# Reviewing a minibinder at a MerR regulator's helical face

A phenylalanine stands out on one helix of the target, a MerR family transcriptional regulator from Hyphomicrobiales, with arginines close by. The binder is a helical miniprotein of 68 residues. All structures and binding effects here come from prediction, and none has been measured in a laboratory.

Target: MTKAGETIARLADSLRRALKYPEIQASDGFTIGQLSAHLGVSLRTLRFYEQSGLLCPTRAGARRVYSNEDRLRLEVIVALREFEMSLTAIKTLMATADGGGPNIEERIVTLFDQLLSEVREANRVRMAELEGINGRIEQARIAARA

Starting binder: MSEDDKLDAPMAKAMRIVRRYFPGDEDKVLELVTGALLFVERAREAGESFERAERRALRALRRKARSQ

A model of the two together, with the target as the first chain:
């Protein structure tokens, strides 16, 4: 309903399509076990995300209840982890969304794009390093046979 | 004991280890504890008992924290 929440939902949809993840049926009453099963993340990891402030479920009596907004946020977190984005970077993105304020939609999307660009550049650098190592291995193999 | 307590106890151990090596650095806690959780998950998928996986994960965590 908030612009920030709607923006997070659009990011989740974009990431789901990019990673070809199946869509999860909307609900306002997920258990931690349902989210664990749906998203392929262990119960301990979900608990750690909650303790770290990445998720804020409500309680229905003694039980923790995760909303559809919580599910969408977790989808973004899990997908960005698949890209190997640091949890610190993800936490910054979520904190920006929680902070609200003017132009929140643009600010969330701009930060999301910036963080993904940084991951892609780090990957490019690592690929170049690995290519160099493979080249040196091949030279050693050639020299040994000479 | 509650289900939360059972889930939280292994994480608390890992968090104490990291906080000892990097006091006040909660980003290190996020990074290194997440790595330990993934270590346990992979060991469990390979058939290792939780207790053994946790012990090995904490040992690896201490070694990594010391090297940084």

That phenylalanine is target F48, and the binder initially surrounds it with M11 and M15 from helix 1 and L30, V33 and L37 from helix 2. Target R44, R47 and Q51 form a polar border, while target L87, T88 and K91 meet the start of helix 2. Each round mutates the binder's running best and is judged against it.

## The arginine border and the aromatic centre

Round 1 is D8E+F50K, which I'd call a predicted loser for binding. In the starting binder, D8 on helix 1 forms a salt bridge with target R47 and a hydrogen bond to Q51, while F50 on helix 3 rests against target R44. The variant has no reliable placement on the target. Glutamate may reach too far, or lysine may repel the arginine, but the pair cannot be separated. The starting design remains the running best.

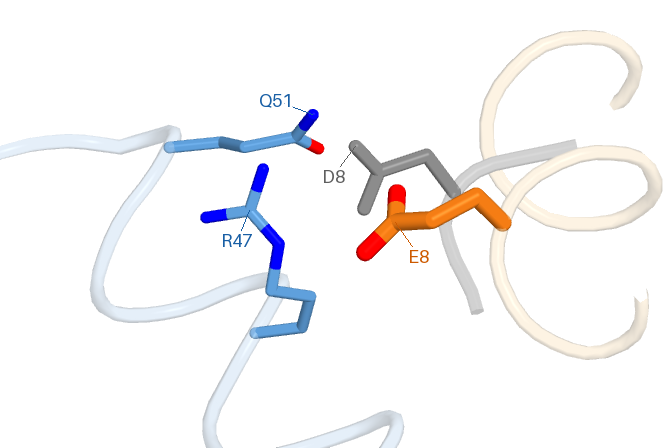
D8E near target R47 and Q51, with the variant laid onto the earlier pose; in close-ups the old side chain is gray, the new one orange and target residues blue. Only one of the repeated predictions is pictured each time, with dashes for its possible hydrogen bonds; a bond that most other predictions lack is treated as absent in the text.

In round 2, predicted binding with L30M improves. The leucine on helix 2 touches target F48, L87 and K91. Methionine keeps F48 and L87, gives up K91 and reaches Y49 and R81, plausibly because its longer, unbranched chain can thread between them. Binder D27 also gains hydrogen bonds to the backbone of target L87 and T88, although some packing by binder D8, T34 and E41 disappears. L30M is carried forward.

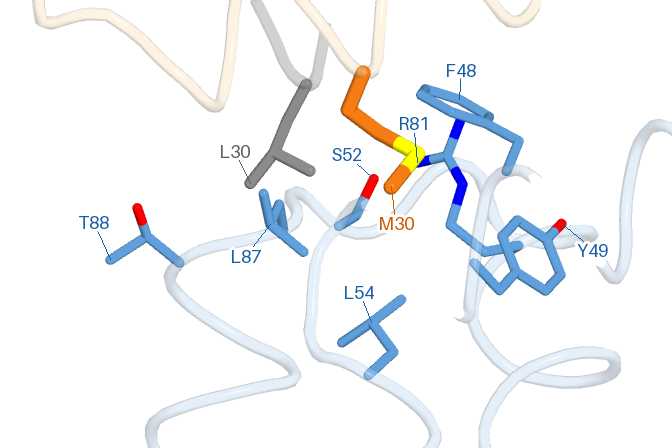
L30M among target F48, Y49, R81 and L87.

## Helix 3 and the side chains around target F48

Round 3 looks at F50A, and the predicted call is sharply reduced binding. Alanine removes the ring that lies against target R44, and the model no longer settles on a complex. An aromatic face suits arginine's flat, charged end, though the ring might also support the binder's own fold.

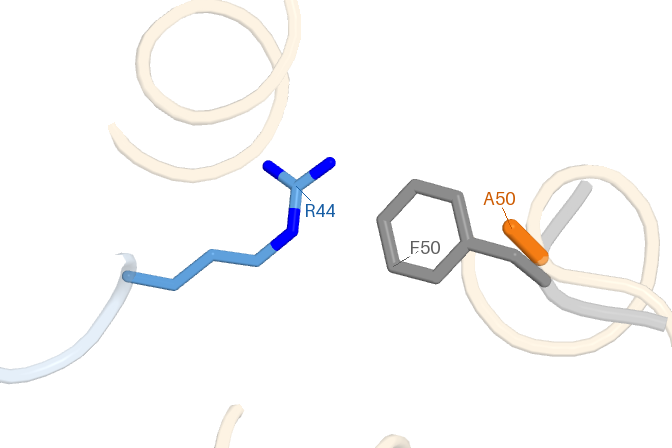
F50A beside target R44, with the variant laid onto the earlier pose.

I'd call F50M, in round 4, a heavy loser for predicted binding. Methionine restores much of the hydrophobic bulk that alanine lacks, yet the binder's position remains uncertain. This suggests that the contact with target R44, or the structure behind it, depends on the ring's shape as well as its greasiness.

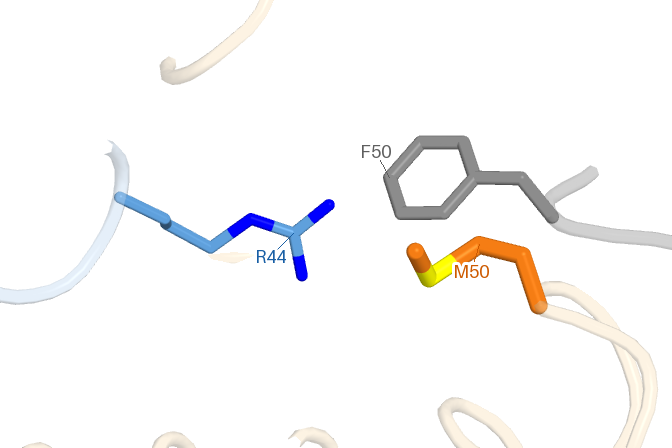
F50M beside target R44.

In round 5, predicted binding with M11W worsens greatly. M11 on helix 1 lies against target R47 and F48. Tryptophan could in principle stack with either, but no dependable arrangement emerges. Its broad, rigid ring probably cannot fit where a flexible methionine does.

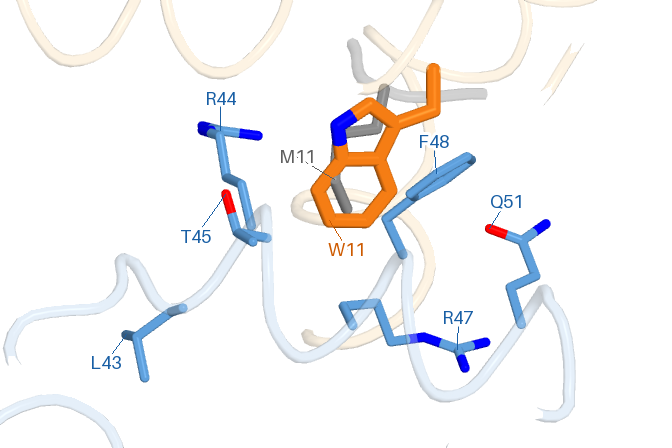
M11W near target R44, R47, F48 and Q51.

Round 6 tries V33M, and the prediction is reduced binding. The compact valine on helix 2 touches target F48, and with methionine the docking becomes uncertain. There may be little spare room here, so the substitution that helps at position 30 does not transfer to its neighbour.

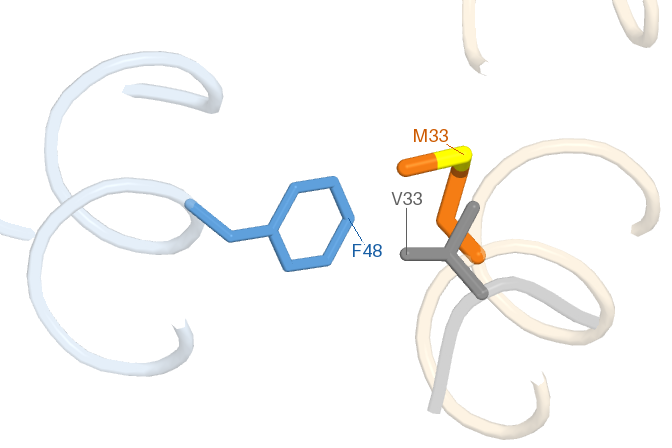
V33M beside target F48.

Round 7 brings F50E, which I'd call a loser for predicted binding. Glutamate could offer target R44 a salt bridge in place of the aromatic contact, but the model finds no convincing complex. Small, flexible and acidic replacements all fall short, which points to the ring itself as the useful feature.

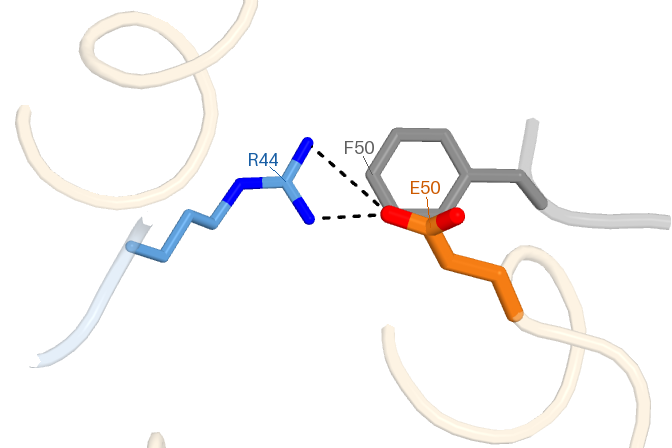
F50E beside target R44.

## The aspartates at the edges

In round 8, predicted binding with D27I worsens greatly. D27, early in helix 2, hydrogen-bonds to the backbone of target L87 and T88 and to the T88 side chain. Isoleucine's side chain can make none of these bonds, and the binder loses its defined position. Backbone groups near the start of a helix often need an acceptor, a role aspartate fills well.

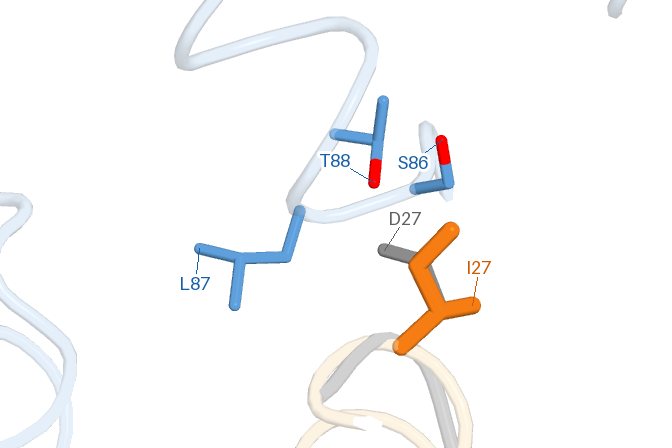
D27I near target S86, L87 and T88, with the variant laid onto the earlier pose.

Round 9 examines D27A, and the predicted call is weaker binding. Alanine is too small to be a likely source of crowding, yet this complex is also unresolved. The missing hydrogen bonds to target L87 and T88 are the simplest explanation for both mutations at this position.

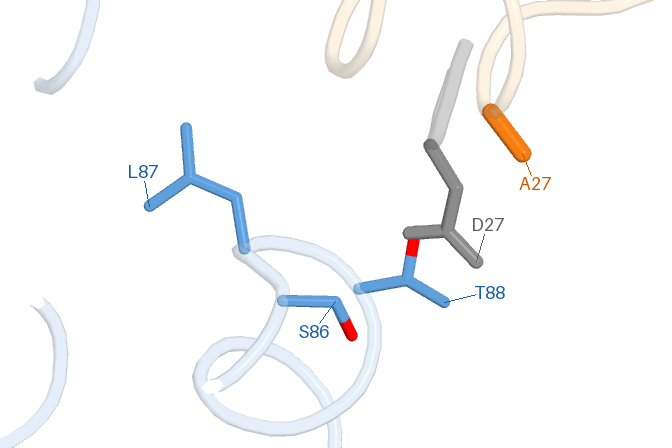
D27A near target S86, L87 and T88.

I'd call D8I, in round 10, a big loser for predicted binding. It removes the side chain that pairs with target R47 and hydrogen-bonds to Q51, and no trustworthy placement remains. A hydrophobic group seems poorly suited to this polar border. The running best still carries only L30M.

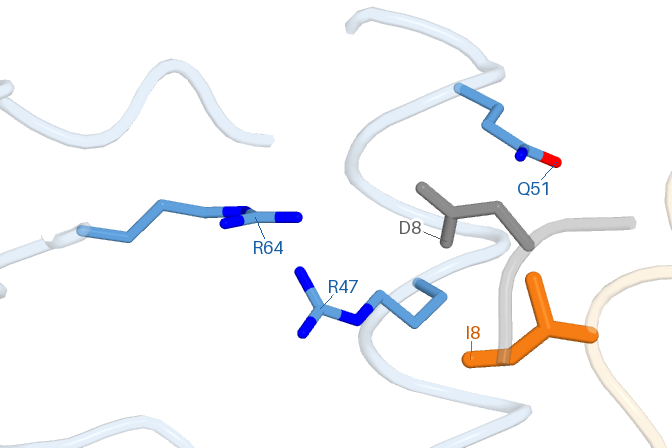
D8I near target R47, Q51 and R64.

## Helix 2 along target R44

In round 11, predicted binding with T34M improves greatly. The threonine only grazes target F48 and R81, whereas methionine settles against R44 and F48. A longer nonpolar chain appears to fill space between the ring and the arginine's hydrocarbon stem.

The whole binder also shifts, so the gain may extend beyond that side chain. Binder D5 forms a salt bridge with target R47, D8 gains a backbone hydrogen bond with target Q51, and M11 meets Q51 too. Binder D4 releases target R47 and R64, and M30 leaves target Y49. T34M joins the running best.

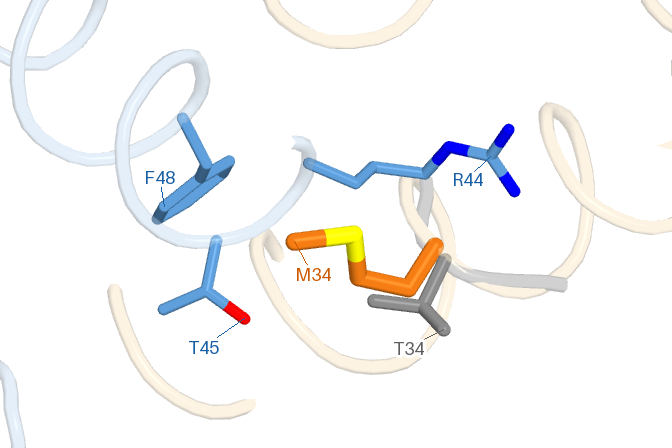
T34M near target R44, T45 and F48, with the old binder laid onto the new pose.

Round 12 tests G24R+L38D, and the prediction is enhanced binding. Position 24, in the loop before helix 2, only brushes target T88 as either glycine or arginine. On helix 2, L38 hardly reaches target R44, but D38 forms a salt bridge with it. Binder E26 also gains a hydrogen bond to target S52. The new charge pair is an appealing explanation, although neither mutation is tested alone. Both are carried forward.

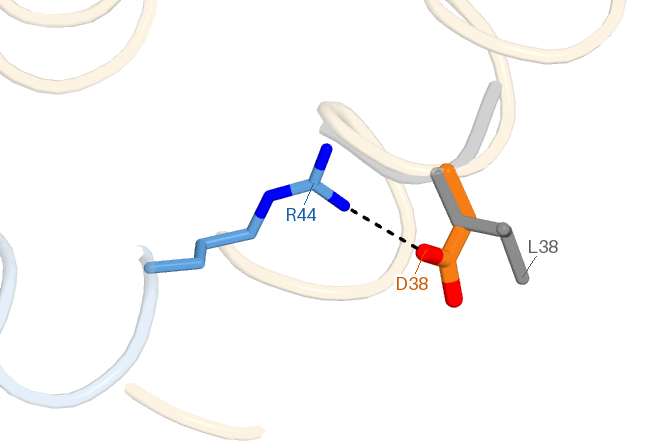
L38D beside target R44.

## The binder's tip, loop and second helix

I'd call S2L, in round 13, neutral for predicted binding. Neither serine nor leucine makes a lasting target contact from the binder's N-terminal tail, so the added hydrophobic surface apparently has nothing to bury against. The running best keeps S2.

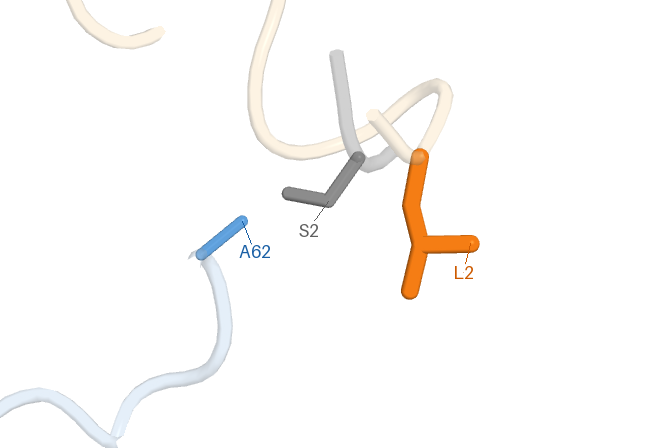
S2L with target A62.

In round 14, predicted binding with D25Y+D38N worsens greatly. Binder D25 sits in the loop, in marginal contact with target T88, while D38 pairs with target R44. The variant cannot be placed with confidence. Asparagine keeps roughly aspartate's shape without its charge, so losing the salt bridge is a plausible cause, but the bulky tyrosine could also disturb the loop.

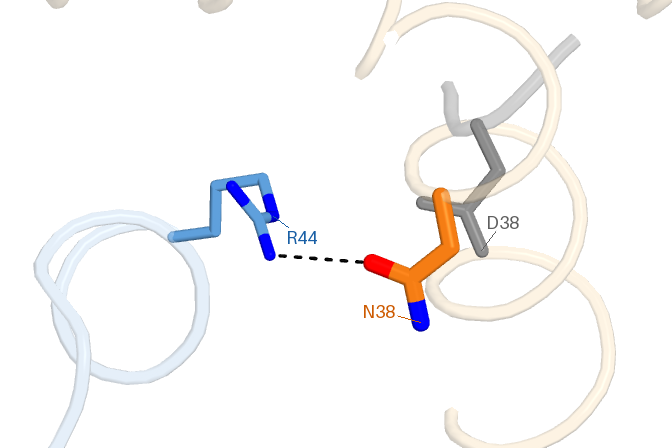
D38N beside target R44.

Round 15 looks at V29N+M34A, and the predicted call is much weaker binding. V29 on helix 2 lies against target F48, which asparagine scarcely touches. Alanine at 34 loses methionine's packing with target R44 and F48, keeping only a faint contact with R44. Binder M15 also leaves target Q51, and E26 loses its bond to target S52. Both mutations thin the nonpolar cover around F48, and their shares of the loss are unknown.

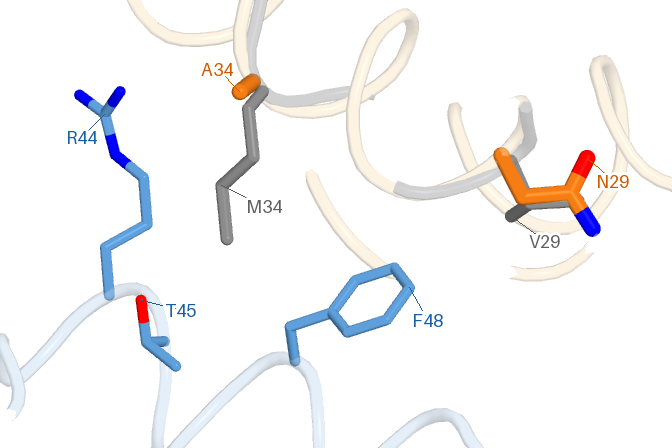
M34A and V29N near target R44, T45 and F48.

I'd call E26R, in round 16, a heavy loser for predicted binding. E26, at the start of helix 2, forms a salt bridge with target K91, hydrogen-bonds to S52, makes a backbone hydrogen bond with T88 and rests against L87 and K91. With arginine, the model finds no settled complex. Reversing the charge beside K91 probably turns attraction into repulsion.

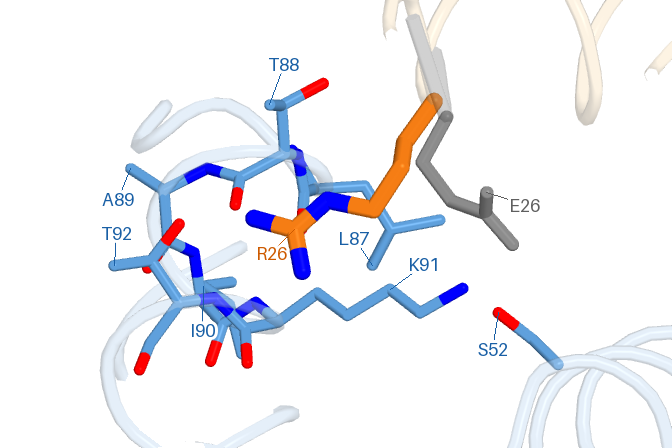
E26R near target S52, L87, T88 and K91, with the variant laid onto the earlier pose.

## The assembled interface

The best design overall is the one from round 12, carrying G24R+L30M+T34M+L38D. Its interface is confidently modelled, and its predicted binding is far better than the starting design's.

Final binder: MSEDDKLDAPMAKAMRIVRRYFPRDEDKVMELVMGALDFVERAREAGESFERAERRALRALRRKARSQ

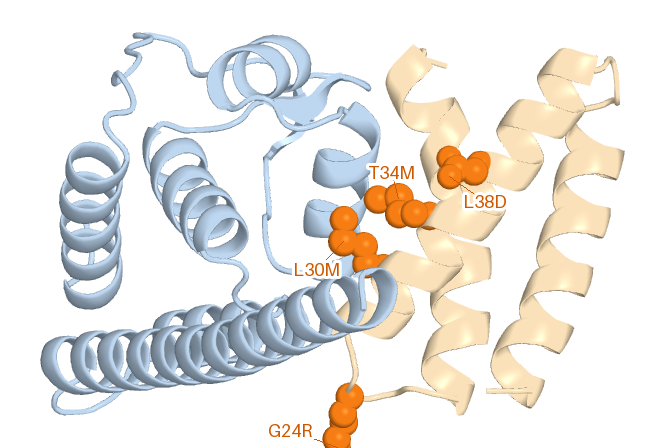
The final complex, with the target pale blue, the binder pale orange and side chains that differ from the start shown as orange spheres.

## What the target wants

The predictions favor a fitted nonpolar cover over target F48, made by binder M11, M15, V29, M30, V33 and M34. Methionine suits positions 30 and 34, but extra size is not a general benefit: tryptophan at 11 and methionine at 33 both lower predicted binding.

Around that centre, they favor acidic side chains. Binder D8 pairs with target R47 and R64, E26 with K91, and D27 with R81 while also holding the backbone of L87 and T88. Binder D38 and E41 pair with target R44, whose side chain also rests against binder M34 and L37. The evidence from single mutations is strongest for keeping D8, E26 and D27, while support for D38 comes only from paired changes.

They also favor keeping phenylalanine at binder position 50, although its replacements all precede the shift in pose and it is not among the final contacts. The changes to avoid are making the aspartates at 8 and 27 nonpolar, putting a positive charge at 26, and thinning or crowding the cover over target F48.